The target is large ribosomal subunit protein uL18 from Gammaproteobacteria.

Target sequence: MKHSSARERKVKKVRHRIAELGSLRLTVFRTPRHIYAQLFTADGSKVLTSASSVEKDVRKEIAAETSSGKINIAQKVGALLADRAKTLGIDRVAFDRSGYKFHGRVKALAEAVRENGVQC

Starting nanobody, numbered sequentially along the chain: DVQLVESGGGSVQAGGSLRLSCAASGRTSSIVAFAWFRQAPGKEREFVVAIDWSDGDASYADSVKGRFTISVDNAKDTVYLQMNSLKPEDTAVYYCAALASLPGTRLYQLYWGLGTQVTVSS

In silico complex, binder last:
């Protein structure tokens, strides 16, 4: 049975338009005690979702563990951001290092996002 | 909305000092953290320092440790960057950034100032 539908062609056109407007951006903001991740539009005008180590549920999970380092916390925040992004139908983002080197907590967060199904 | 205005930039000889200010206005009670970033001509923007607003703990980039000090004046909603022992490599536009919660949501938004120029001559 032949399957080249007009809907499939329209979906491809929409995806090409999104690529022309730019990628959704994942940014990181790091303080001594906390790490924050944000997903926003390419022009920075709208925050779509975020995750951070200051959230009550994240703090409770960390407190219940016998040992939690800053890398482990960054991994949890990355996984949480990825889950929230997927809930919005987002499976691909551009990672913006925001002036940080790609290692340590920043790397751990980005890898956790990737491991949880969001290409970055 | 949060607005950030930097000031205190200028020209100084190597070994000198400058103090930058970043005055916040608008929904300042929503701010959870401040940072300074810098960008030299032809280079990527670079992290300098961040501070937790409530606790005052700060972390510095290795290139500025021991020379730069961040401080906060909660009464004036102002963050300062004291820059000592300045080097030509510190020449850049310095940007203040603030992370603030959005009311009625779980979202955080990052706000940027317009920057202030620092030039260190040898």
């Amino acid at each position: 049975m032949k399957h080249s539908s007009a809907r499939e062609r329209k979906v491809k056109k929409v995806r090409h338009r999104i690529a022309e407007l730019g990628s959704l951006r994942l940014t990181v903001f790091r303080t001594p005690r906390h790490i924050y991740a944000q997903l926003f539009t390419a022009d920075g005008s709208k925050v779509l979702t975020s995750a951070s180590s200051v959230e009550k549920d994240v703090r409770k999970e960390i407190a219940a563990e016998t040992s939690s380092g800053k890398i482990n916390i960054a991994q949890k925040v990355g996984a949480l951001l990825a889950d929230r992004a997927k809930t919005l139908g987002i499976d691909r983002v551009a990672f913006d290092r925001s002036g940080y080197k790609f290692h340590g907590r920043v790397k751990a967060l980005a890898e956790a996002v990737r491991e949880n199904g969001v290409q970055c | 909305d949060v607005q950030l205005v930097e000031s205190g930039g200028g020209s100084v000889q190597a070994g000198g000092s400058l103090r930058l200010s970043c005055a916040a206005s608008g929904r300042t009670s929503s701010i959870v953290a401040f940072a300074w970033f810098r960008q030299a001509p032809g280079k990527e923007r670079e992290f300098v320092v961040a501070i937790d607003w409530s606790d005052g703990d700060a972390s510095y980039a290795d290139s500025v440790k021991g020379r730069f000090t961040i401080s906060v004046d909660n009464a004036k909603d102002t963050v300062y960057l004291q820059m000592n022992s300045l080097k030509p490599e510190d020449t850049a536009v310095y940007y203040c950034a603030a992370l603030a919660s959005l009311p009625g949501t779980r979202l955080y938004q990052l706000y940027w100032g317009l920057g202030t120029q620092v030039t260190v001559s040898s």

Every structure and outcome here comes from computational prediction, and no binding was measured.

What does S59→A do in the binder's CDR2, where serine rests against target P32? Predicted affinity is about the same, so the starting design remains the reference. Alanine keeps the contact, suggesting that the hydroxyl adds little.

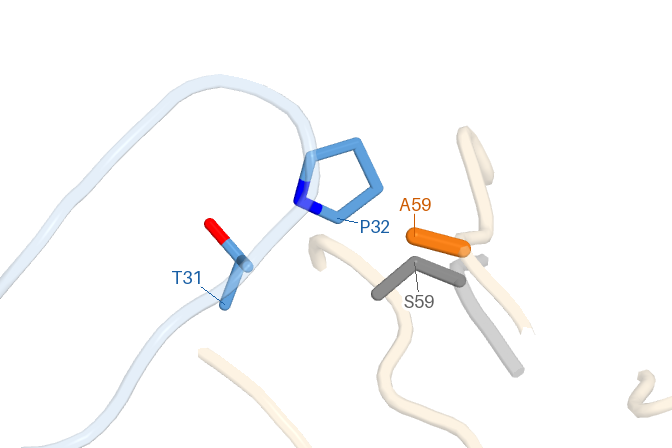
S59→A beside target T31 and P32, with the old side chain in gray, the new one in orange and target residues in blue. Here and below, any dashes link polar atoms that lie close in one sampled model; some don't hold up in repeat predictions, and the text doesn't count them.

How about I51→F with Y108→S? Binder I51, in CDR2, has no stable contact, while Y108, in CDR3, lies against target Y36 and V54 and makes a backbone hydrogen bond with target S50. The variant is predicted to bind far worse, and the model cannot place it confidently. Losing the tyrosine ring is a plausible cause, but the added bulk at 51 could also contribute.

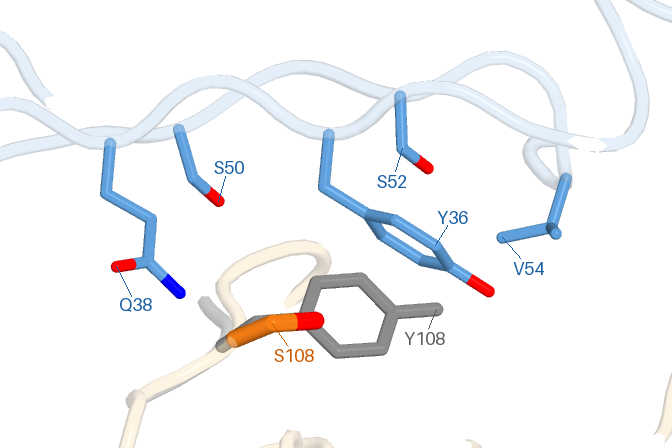
Y108→S overlaid on the reference pose, with target Y36, Q38, S50, S52 and V54.

What happens with A97→P, at a CDR3 position with no consistent target contact? Expected binding holds level. Proline makes no lasting contact either, and its rigid ring appears to be tolerated.

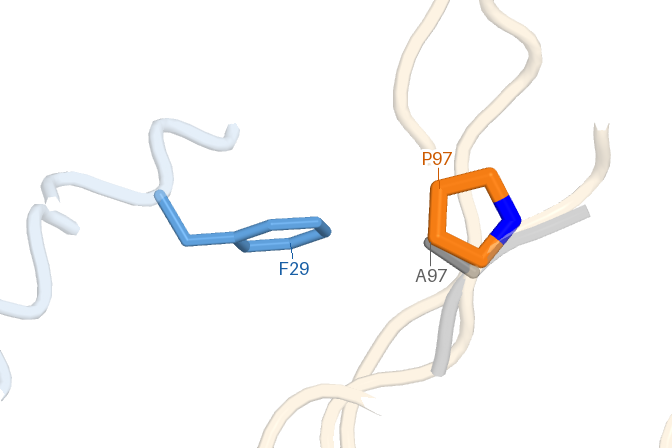
A97→P with target F29.

What if the binder tyrosine touching target Y36 and V54 becomes histidine, Y108→H? The prediction hardly moves. Histidine gives up V54 but keeps the Y36 packing and the backbone bond to S50, so a smaller aromatic ring seems sufficient.

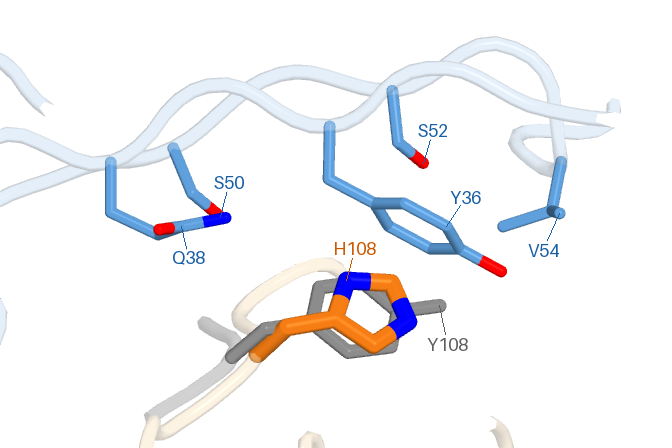
Y108→H with target Y36, Q38, S50, S52 and V54.

What comes of A50→F in CDR2, where alanine only grazes target R30, T31 and P32? The result is a large predicted loss, with no reliable binding pose. The space beside this target segment is probably too tight for a phenyl ring.

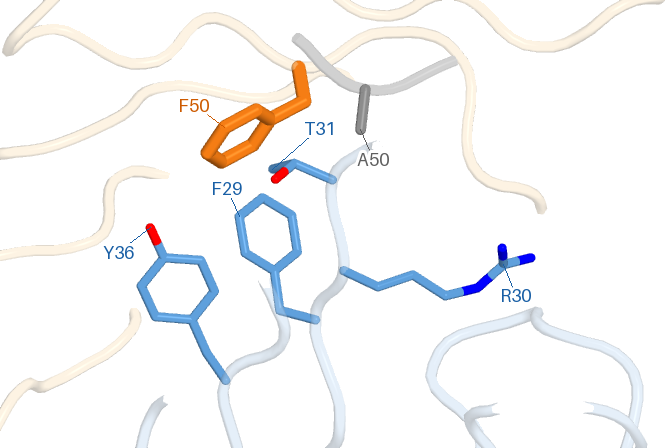
A50→F with target F29, R30, T31 and Y36.

And A58→S, at a CDR2 residue that just brushes target P32? Predicted affinity is essentially unchanged. Serine touches P32 just as lightly, as might be expected of a similarly small side chain.

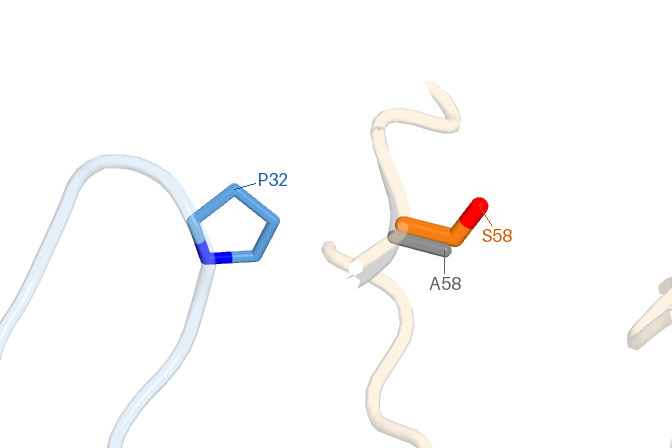
A58→S with target P32.

What does one more methylene do in D52→E? This CDR2 aspartate packs against target T31 and hydrogen bonds to both T31 and the R33 backbone. The variant is predicted to bind better and becomes the reference. Glutamate keeps those hydrogen bonds and shifts its packing to P32 and R33, although binder R106 loses a backbone bond to target S50. The longer side chain likely fits more closely along the target loop while preserving its polar contacts.

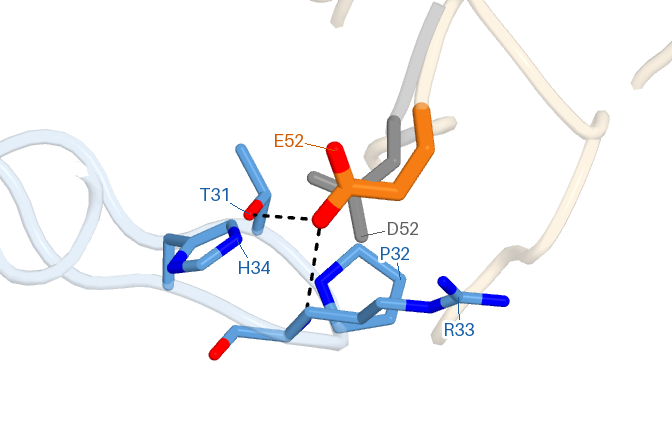
D52→E with target T31, P32, R33 and H34.

What is the effect of D55→N, which neutralizes a CDR2 residue in a salt bridge with target R33? There is no clear predicted change. Asparagine makes only glancing contact with R33, which suggests that the salt bridge is dispensable.

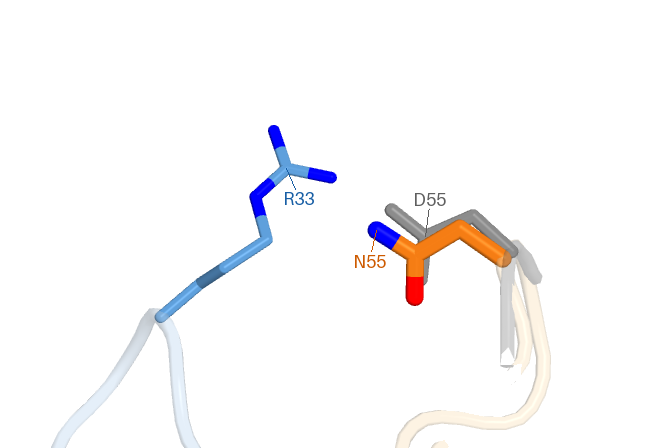
D55→N with target R33.

How do D55→Q and Y108→A fare together, replacing the binder's salt bridge partner for target R33 and its ring against target Y36 and V54? Predicted affinity decreases sharply, and no dependable pose emerges. Since asparagine is tolerated at 55, suspicion falls on the missing ring at 108, though neither mutation is tested alone.

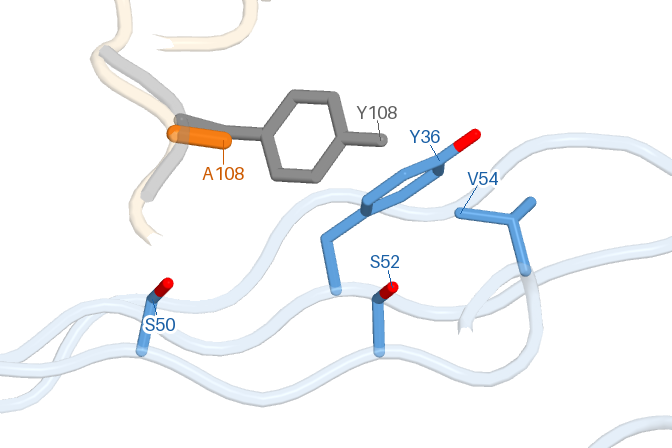
Y108→A with target Y36, S50, S52 and V54.

What follows from L110→T in CDR3, where leucine leans on target F29? It brings a large predicted gain, and this variant takes over as the reference. Threonine retains the F29 contact and hydrogen bonds to target Q38 through both backbone and side chain. Binder A33 also picks up contact with target T31, and binder Q109 with target F40. With a methyl group and a hydroxyl, threonine seems well matched to a spot where an aromatic ring neighbors a polar amide.

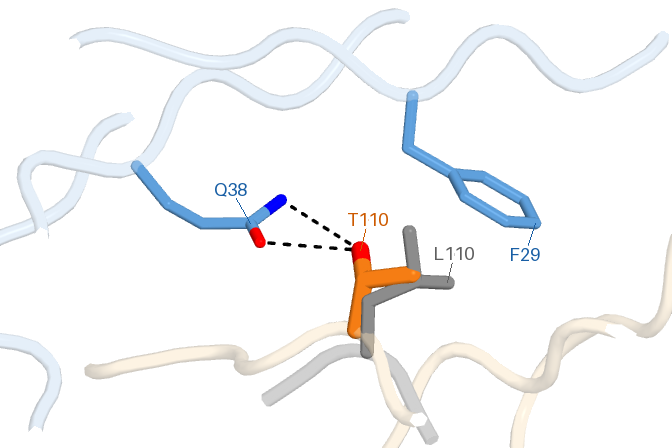
L110→T with target F29 and Q38.

What about A58→M, lengthening the binder side chain that skims target P32? This variant is expected to be a weaker binder. Methionine still scarcely reaches P32, so the contacts offer no explanation. Given that serine is tolerated, the extra size may disturb CDR2.

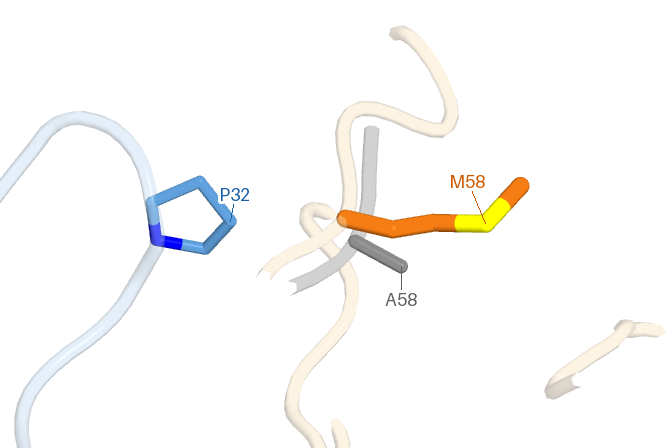
A58→M with target P32.

How does R106→Y play out in CDR3, where arginine sits against the similarly charged target R84? Binding is predicted to stay much the same. Tyrosine keeps the R84 packing, removes the like-charge pairing and hydrogen bonds to target T49. These attractive-looking changes seem to count for little, and R106 stays.

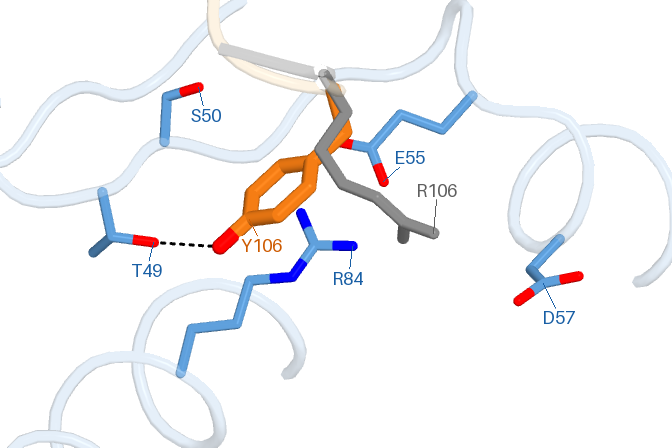
R106→Y with target T49, S50, E55, D57 and R84.

What do Q109→V and T110→Y do together? Binder Q109 lies against target F40 and V47, while T110 touches F29 and hydrogen bonds to Q38. The pair produces a large predicted loss. Valine only brushes Q38 and V47. Tyrosine packs against F29 and Q38 and bonds to the backbone of target V28 and F29, but the Q38 hydrogen bonds disappear. Elsewhere, binder A33 loses target T31, and backbone bonding to target S50 passes from binder Y108 to R106. The new bonds apparently cannot offset a rearranged CDR3, though the blame cannot be assigned to either mutation.

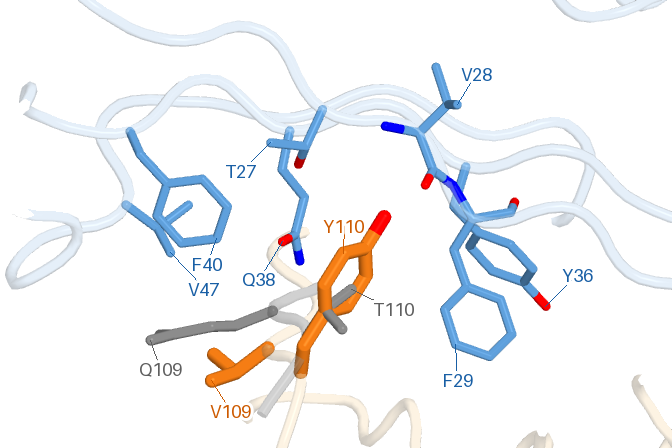
T110→Y and Q109→V with target T27, V28, F29, Y36, Q38, F40 and V47.

How about S54→D, at a CDR2 position without stable contacts, together with T110→K, at the binder residue engaging target F29 and Q38? The variant is expected to be a much weaker binder. Aspartate forms a salt bridge with target R33 and lysine still touches F29, but the Q38 bonds are gone, as is binder Q109's contact with target F40. Losing the Q38 bonds is the likeliest cause, although the pairing leaves that unproven.

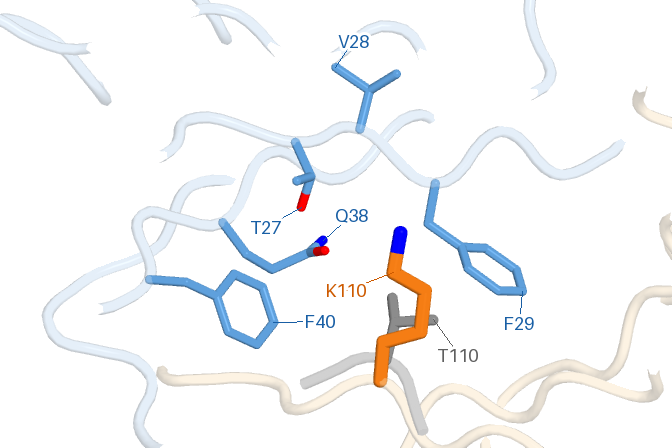
T110→K with target T27, V28, F29, Q38 and F40.

What results from W53→R with Q109→R? The CDR2 tryptophan has no persistent target contact, and the CDR3 glutamine rests on target F40 and V47. Predicted affinity increases, and both mutations enter the reference. Binder R53 has no stable contact either, whereas R109 keeps the F40 and V47 packing and adds a hydrogen bond to the target S45 backbone. Arginine's reach at 109 offers a plausible explanation, but an indirect contribution from 53 is possible.

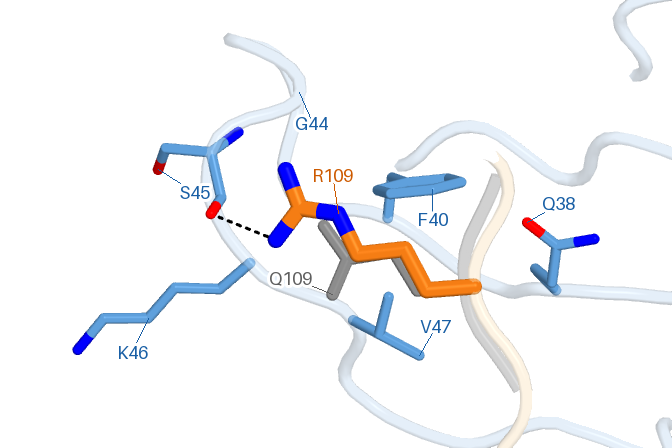
Q109→R with target Q38, F40, G44, S45, K46 and V47.

What does A33→Y do in CDR1, where alanine now only lightly touches target F29 and T31? The variant is predicted to bind much worse. Tyrosine packs against both residues, but binder E52 loses its hydrogen bonds to T31 and the R33 backbone, along with its P32 contact. The ring probably crowds E52 away from the target loop.

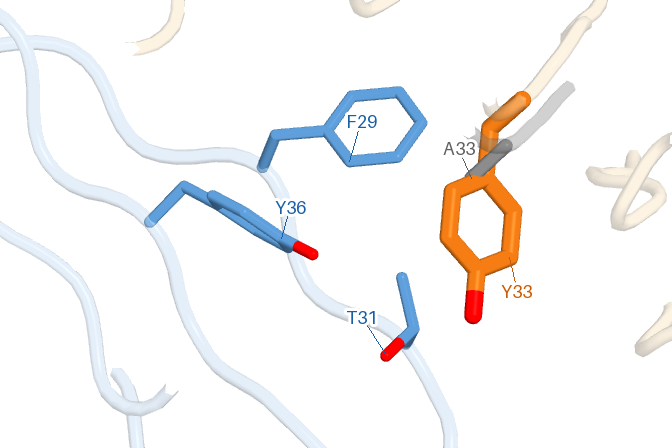
A33→Y with target F29, T31 and Y36.

And what of D57→I with R106→E, at binder residues touching target P32 and R84 respectively? Predicted binding is roughly level, and neither mutation is kept. Isoleucine maintains the P32 contact, while glutamate lands near target E55, exchanging one like-charge neighbor for another. With both charges present nearby, reversing the charge at 106 may offer little.

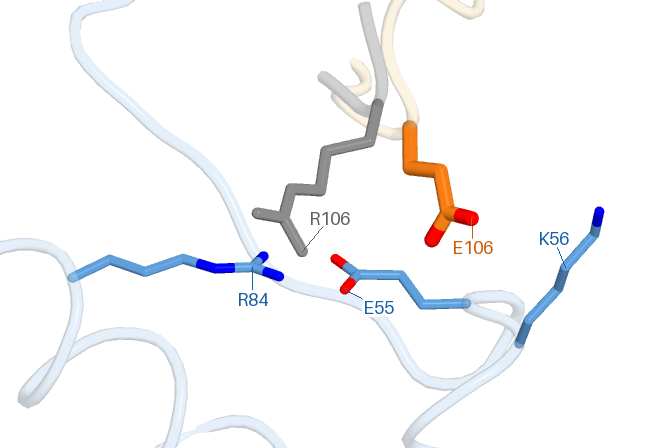
R106→E with target E55, K56 and R84.

The best design carries D52→E, W53→R, Q109→R and L110→T. It has a confidently modelled interface and is predicted to bind far better than the starting nanobody.

Final sequence: DVQLVESGGGSVQAGGSLRLSCAASGRTSSIVAFAWFRQAPGKEREFVVAIERSDGDASYADSVKGRFTISVDNAKDTVYLQMNSLKPEDTAVYYCAALASLPGTRLYRTYWGLGTQVTVSS

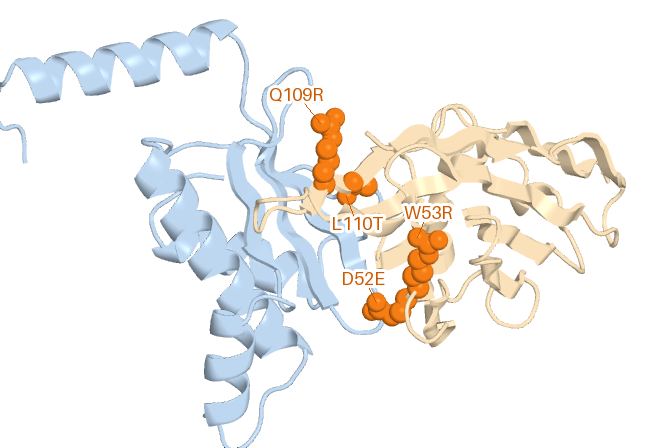
The final complex, with the target in pale blue, the binder in pale orange and side chains that differ from the start as orange spheres.

For this target, the predictions favor a CDR3 that combines packing with well-placed hydrogen bonds. That means threonine at binder position 110 for target F29 and Q38, and an aromatic ring at 108, tyrosine or histidine, against target Y36. Arginine at 109 reaches target F40, V47 and the S45 backbone, though its predicted benefit is only seen alongside R53. In CDR2, glutamate is preferred to aspartate at 52 for holding target T31 to R33.

Other modelled contacts are never varied: binder A35 and L99 meet target F29, framework F37 and F47 meet target G99 and Y100, and framework E44 pairs with target R97.

The predictions argue against bulky residues at binder positions 33, 50 and 58. On the weaker evidence of paired mutations, they also disfavor tiny side chains at 108 and large ones at 110. The changes tried at 59, 97 and 106, like neutralizing 55 with asparagine, make little predicted difference. An extra contact seems most useful when it leaves the hydrogen bonds of binder E52 and T110 intact.